How do you get a helix to hold on to a surface that is greasy in one spot, charged in the next, and offers bare backbone just beyond? That is the problem posed by this site on 5-hydroxyisourate hydrolase, where strands and loops mix leucines and a tyrosine with arginines, threonines and a serine.

Here is our target: MSGISTHVLDTSIGRPASGVRVVLEVHSAGKDWKVVGKGKTDADGRVASLLPAGAHLEPANYRLTFDVSSYFRAQKVASFYSEVSILFAVRDAAQHYHIPLLLSPYGYTTYRGS

And here is our starting minibinder, 90 residues long: SGGGASSKEEQEQIAADLKQLDEVFKLLVKTDYAEHMIDPAKDFIKIIKEYKKQYKDGKVRKELKKYEKLFKKALKKLKAKAAAKAAAQQ

This is the structural model for those sequences.
Amino acid sequence: MSGISTHVLDTSIGRPASGVRVVLEVHSAGKDWKVVGKGKTDADGRVASLLPAGAHLEPANYRLTFDVSSYFRAQKVASFYSEVSILFAVRDAAQHYHIPLLLSPYGYTTYRGS
Amino acid sequence: SGGGASSKEEQEQIAADLKQLDEVFKLLVKTDYAEHMIDPAKDFIKIIKEYKKQYKDGKVRKELKKYEKLFKKALKKLKAKAAAKAAAQQ
């Protein structure tokens, strides 16, 4: 099933990052970014579907934004980033796009998962 | 002279890709919570296979083969640790 998902792992403790708020936006040609989905990572650190039910993935640029500072604040851990935003292009709307975030207080990495 | 822009850009991208592999490998090795790192390990093995399709330079391909072996070994260790933990908690 096509769509956009994520998985946040807190690499400083080696566990899923639960309760991270995530916003998905799409950029239409010549227009501002539009919010098309919101989620919060579950106990396994996942948002299985950022697009709402019945929504279609379209070929476009997308942006995922993670509220990482609120997550670390709730853990009482000093951290650097206010938020993390990942821009990616969807060129084949029939595919599924899994975009994990490996997160620590002063660094992160992302990649296209499966 | 400094060579072509495509050569420099490719070299910079290769360096960034190899750096990410090294950083992720270190996370896989040092984790105390193996069950959560199994999926990242599987994902990066697939990523390394894609890099092998993308990069044709012989030295780069040799490094990618090395990382593929390292990540496969790490995945086996992660699975073994996760299974041992599950068995101990029966």

Every structure and every effect on binding that I describe is computed, not measured in a laboratory.

The binder's first helix presents Gln20 and Leu27, a loop adds Tyr33, and the second helix supplies a face running from His36 to Ile47. Each mutant is built on the running best, which for now is this starting design.

## Leu27Ile

Our model estimates that Leu27Ile leaves binding unchanged. Leucine rests against the target's Thr11, and so does isoleucine. Moving a branch on a hydrophobic side chain of the same size seems to matter little here, and we keep the starting design.

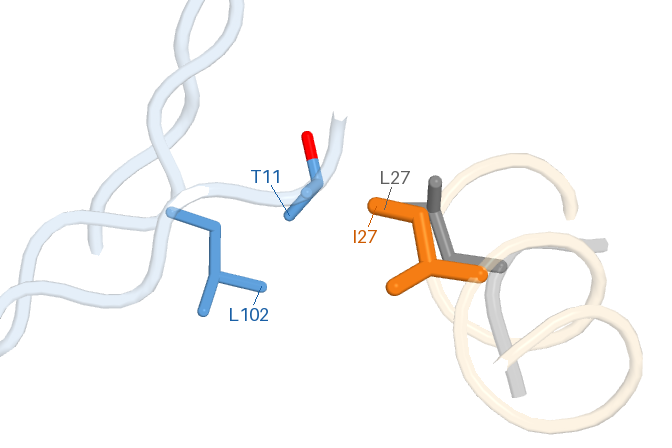
Leu27Ile near target Thr11 and Leu102, with the old side chain gray, the new one orange and target residues blue. Throughout, dashed lines are the polar contacts of just the one model drawn; a bond that most other predictions lack is treated as absent in the text.

## Tyr33His and Pro40Val

The predicted effect of Tyr33His with Pro40Val, judged against the running best, is an improvement. In the loop, histidine keeps tyrosine's contacts with target Gly14 and Arg15 but gives up Ile13. In the second helix, proline lay against target Leu9, whereas valine meets Leu102. Replacing proline also restores a backbone NH, which may steady the helix. We can't divide the credit, and both swaps go forward.

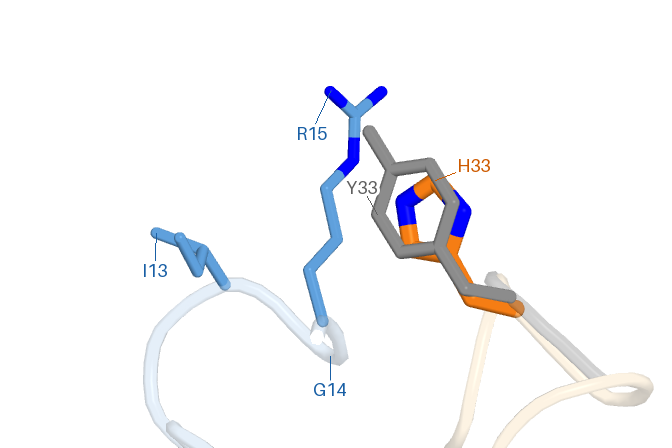
Tyr33His beside target Ile13, Gly14 and Arg15.

## Lys46Asn

Versus the running best, Lys46Asn is predicted to bind worse. Lysine reaches from the second helix to hydrogen-bond with Ser114, the target's last residue. Asparagine only grazes that serine, probably because it is too short to span the gap. Lysine stays.

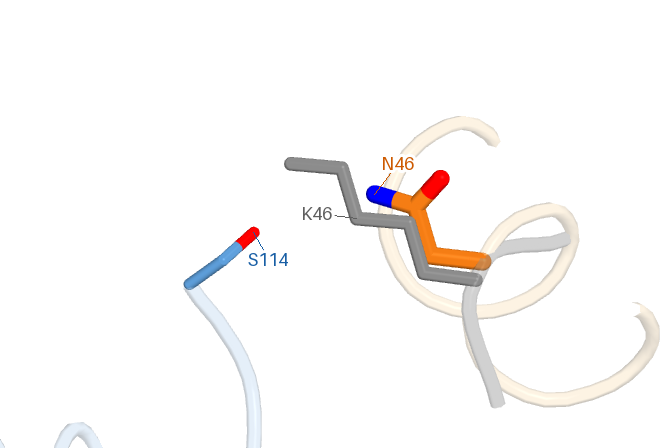
Lys46Asn and target Ser114.

## Leu27Ile and Asp43Tyr

Next we evaluate Leu27Ile with Asp43Tyr. This mutant is expected to bind far more weakly than the running best. Binder Asp43 had nestled against target Tyr111 and Gly113 while hydrogen-bonding to Ser114, both backbone and side chain. Now the model cannot place the binder reliably, so we have no new contacts to trust. Since Leu27Ile was harmless earlier, I suspect the bulky tyrosine, though this pair doesn't isolate it. We keep neither swap.

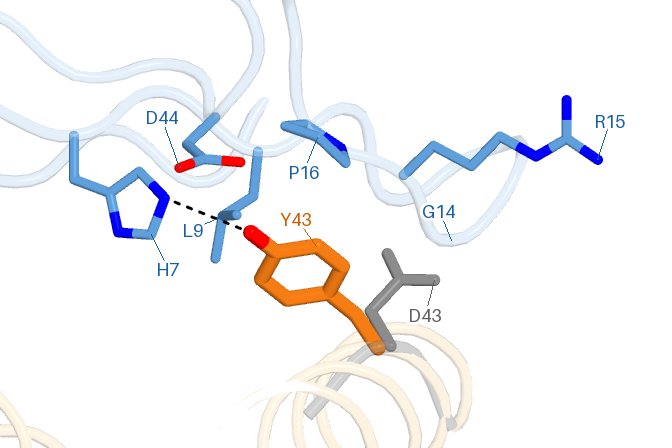
Asp43Tyr, with the old binder laid onto the new pose, near target residues including Leu9, Arg15 and Pro16.

## Leu27Tyr

Our model estimates that Leu27Tyr diminishes binding sharply. Tyrosine still touches target Thr11, as leucine did, and binder Met37 even gains a contact with target Leu9, so the contacts don't explain the loss. Perhaps a large ring with a polar tip sits poorly where leucine and isoleucine both fit. We stay with leucine.

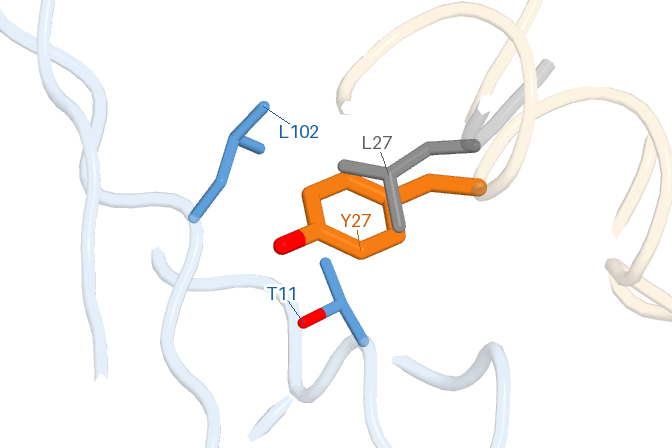
Leu27Tyr beside target Thr11 and Leu102.

## His33Phe

The computed effect of His33Phe on binding is neutral. Phenylalanine loses histidine's contact with target Gly14 but still lies against Arg15. Flat rings often pair well with arginine, and either ring may serve here. With nothing gained, histidine remains.

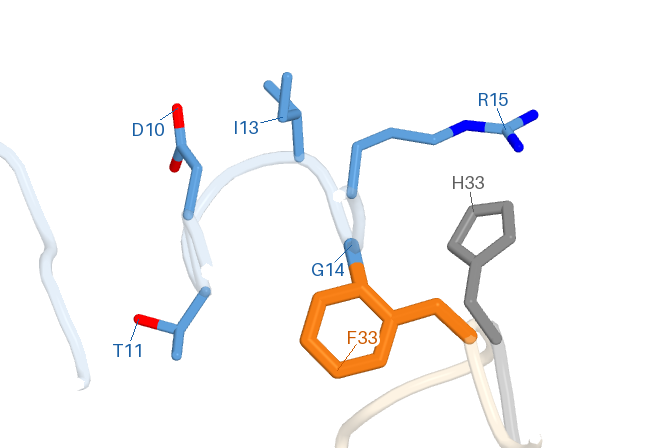
His33Phe among target residues including Ile13, Gly14 and Arg15.

## Gln20Ser and Asp43Gln

Against the running best, Gln20Ser with Asp43Gln is predicted to bind far worse. Binder Gln20 had hydrogen-bonded to target Thr109 and the backbone of Thr110, while Asp43 held the target's tail. The mutant settles into no dependable arrangement. Serine may be too short, and glutamine adds length while removing aspartate's charge. Either could be responsible, and we drop both.

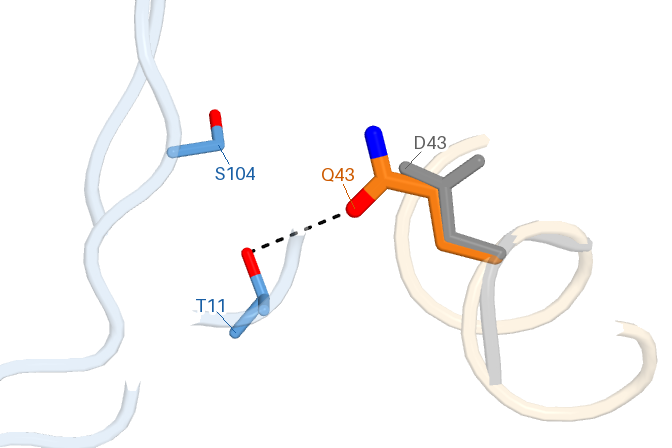
Asp43Gln near target Thr11 and Ser104, with the old binder superimposed on the new pose.

## His36Tyr

Now we evaluate His36Tyr, and in the model this mutant binds more strongly than the running best. By this stage the histidine, early in the second helix, leans only on target Pro16. Tyrosine covers both Pro16 and Arg15. Its broader aromatic face plausibly suits a proline ring and the long arginine beside it. We carry Tyr36 forward.

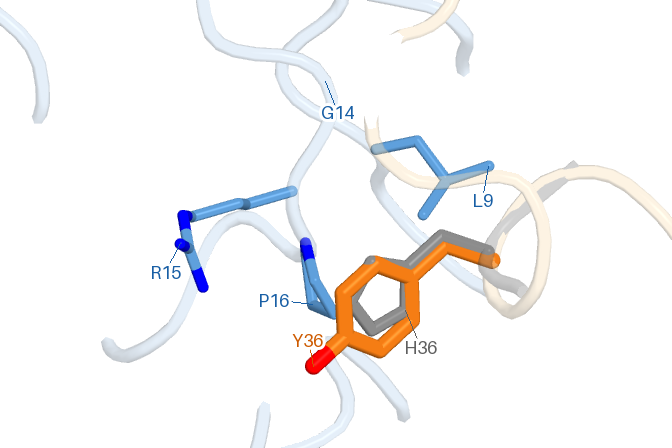
His36Tyr with target Leu9, Gly14, Arg15 and Pro16.

## His33Asn

Our model estimates that His33Asn weakens binding. Asparagine stays against target Gly14 and even makes a hydrogen bond to its backbone, but it lets go of Arg15. Recall that phenylalanine kept Arg15, lost Gly14 and paid no price. Together, these mutants suggest that a ring against the arginine is worth more than the new bond. We keep histidine.

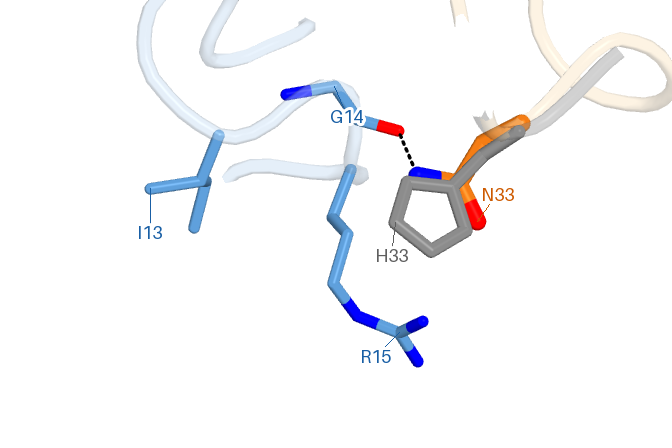
His33Asn beside target Ile13, Gly14 and Arg15.

## Gln20His

Judged against the running best, the predicted effect of Gln20His is a large reduction in binding. Histidine preserves the hydrogen bond to target Thr109 but loses the one to the backbone of Thr110. Glutamine's flexible amide can donate and accept at once, and a rigid ring probably cannot reproduce that geometry along the strand. Glutamine stays.

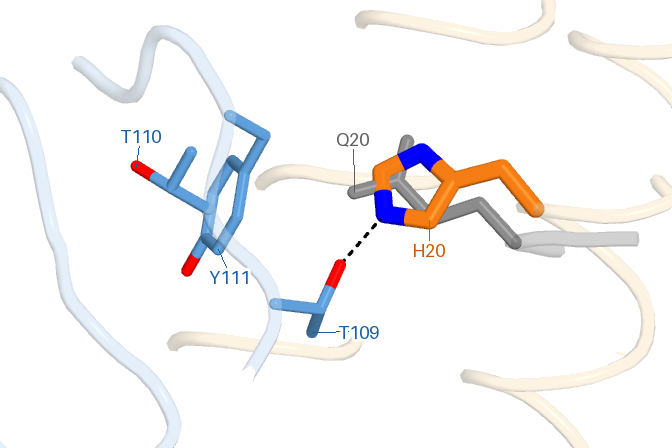
Gln20His with target Thr109, Thr110 and Tyr111.

## Asp32Lys

Versus the running best, Asp32Lys is expected to bind better. Neither side chain at this loop position makes lasting contact with the target, so we have no direct explanation. Reversing the charge might alter the loop's preferred shape or its longer-range electrostatics, but that is conjecture. Lys32 joins the running best.

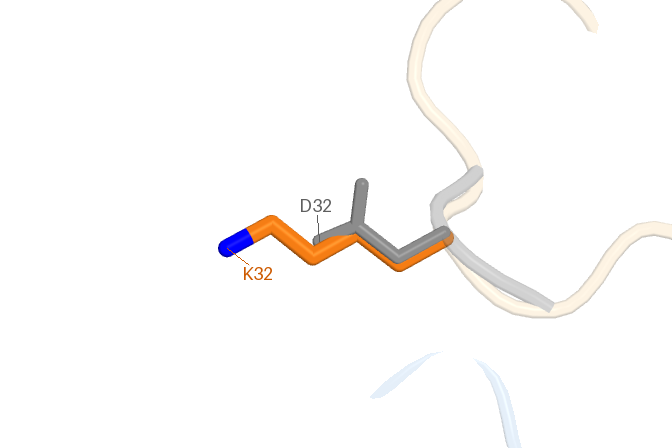
Asp32Lys, with no target residue close enough to draw.

## Lys77Asn

We evaluate Lys77Asn, and this mutant is modelled as binding about as strongly as the running best. The position lies on the third helix, where neither lysine nor asparagine engages the target, which probably explains the indifference. We leave lysine in place.

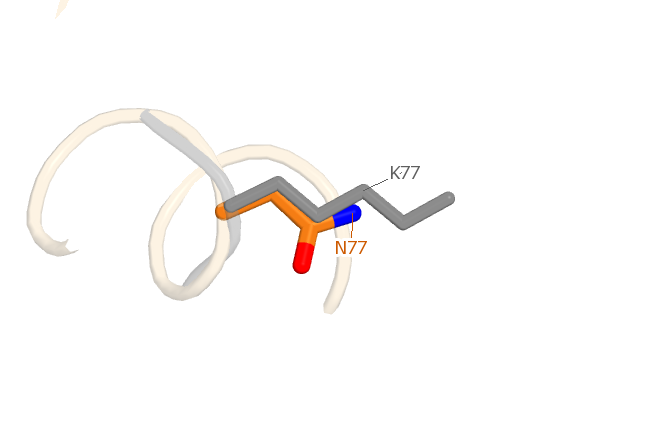
Lys77Asn, with no target residue within drawing range.

## Asp17Asn

By our model's estimate, Asp17Asn makes no real difference to binding. This swap removes a charge from the first helix while preserving the side chain's shape, and there is no persistent target contact before or after. We retain aspartate.

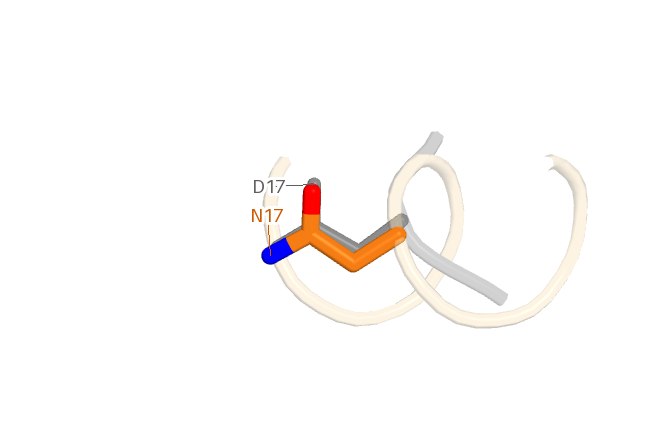
Asp17Asn, with no target residue near enough to appear.

## Asp43Leu

The computed effect of Asp43Leu is a steep drop in binding. Where aspartate fitted against target Tyr111 and Gly113 and bonded to Ser114, leucine leaves the binder's whole placement uncertain. This time position 43 changes alone, so we can assign the loss. Leucine branches much as aspartate does but has no charge and no side-chain hydrogen bonding, which suggests that the target's tail needs a polar partner. Aspartate stays.

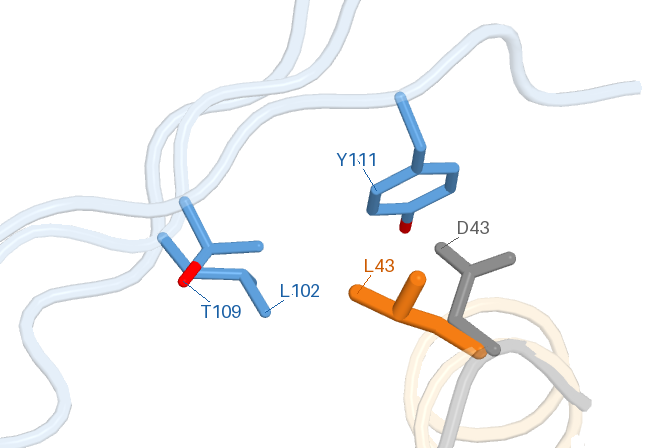
Asp43Leu near target Leu102, Thr109 and Tyr111, with the old binder overlaid on the new pose.

## Gly3Ser and Met37Phe

Compared with the running best, Gly3Ser with Met37Phe is predicted to bind about equally well. Position 3, near the start of the binder, has no stable target contact either way. In the second helix, methionine only brushed target Leu9, while phenylalanine settles against Leu9 and Gly14. Meanwhile, binder Asp43 loses a hydrogen bond to target Ser114. The gain and loss may cancel, and neither swap goes forward.

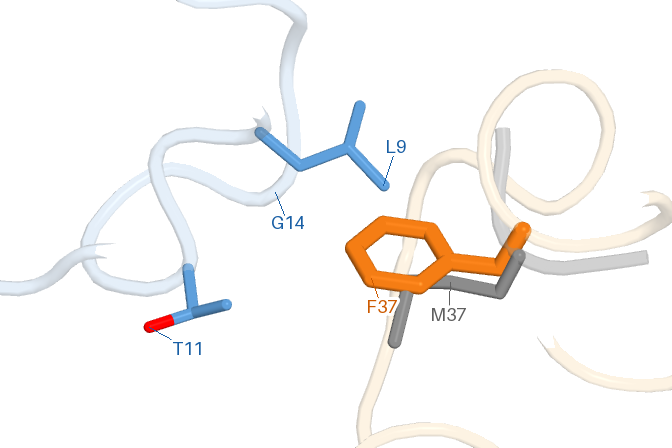
Met37Phe beside target Leu9, Thr11 and Gly14.

## Phe44Leu and Lys46Gln

We evaluate Phe44Leu with Lys46Gln, and the prediction is far weaker binding than the running best. Binder Phe44 had pressed against target Tyr111, and Lys46 had bonded to Ser114. With both changed, the model finds no convincing way to seat the binder. Losing the aromatic ring could hurt, as could losing lysine's reach and charge, but we can't separate them. Both swaps are discarded.

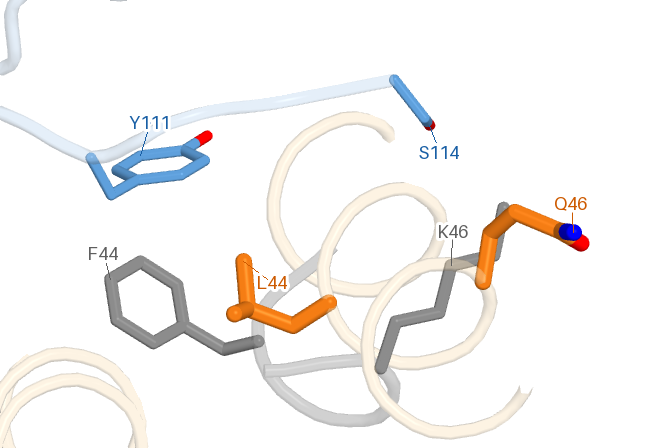
Phe44Leu and Lys46Gln with target Tyr111 and Ser114.

## What this target wants

Our overall best carries Asp32Lys, Tyr33His, His36Tyr and Pro40Val. It is predicted to bind far better than the starting design, and its interface is modelled with confidence.

Here is its sequence: SGGGASSKEEQEQIAADLKQLDEVFKLLVKTKHAEYMIDVAKDFIKIIKEYKKQYKDGKVRKELKKYEKLFKKALKKLKAKAAAKAAAQQ

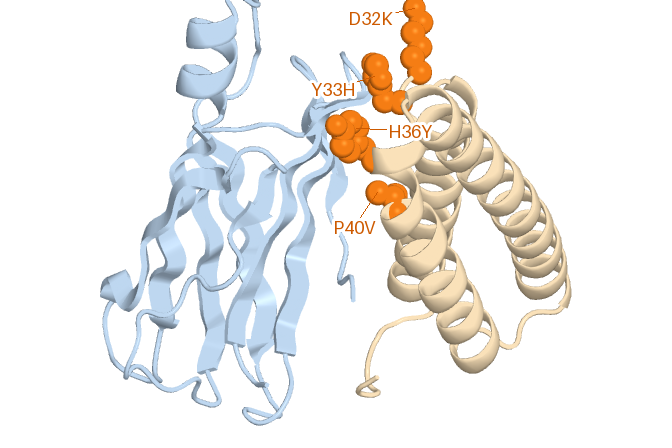
The whole final complex, with the target pale blue, the binder pale orange and side chains that differ from the start as orange spheres.

So what should you take home? First, the predictions favor preserving the binder's polar anchors: glutamine at 20 for target Thr109 and the Thr110 backbone, and aspartate at 43 and a long lysine at 46 for target Ser114. Binder Asp39 also keeps a salt bridge to target Arg46, although no mutant tests it.

Second, they favor rings over the target's stretch from Gly14 to Pro16, with histidine or phenylalanine at binder position 33 and tyrosine at 36. Elsewhere the favored packing is hydrophobic: leucine or isoleucine at 27 against target Thr11, valine at 40 against Leu102, and binder Phe44 and Ile47 against Tyr111. The evidence for those last three is thinner, since 40 and 44 change only in pairs and 47 never changes. Lysine is also preferred to aspartate at 32, for reasons the contacts don't reveal.

Finally, the predictions argue against tyrosine at 27, histidine at 20, leucine at 43, and a short asparagine at 33 or 46. An added contact is no guarantee of progress here. The designs they favor improve the packing while leaving the polar anchors intact.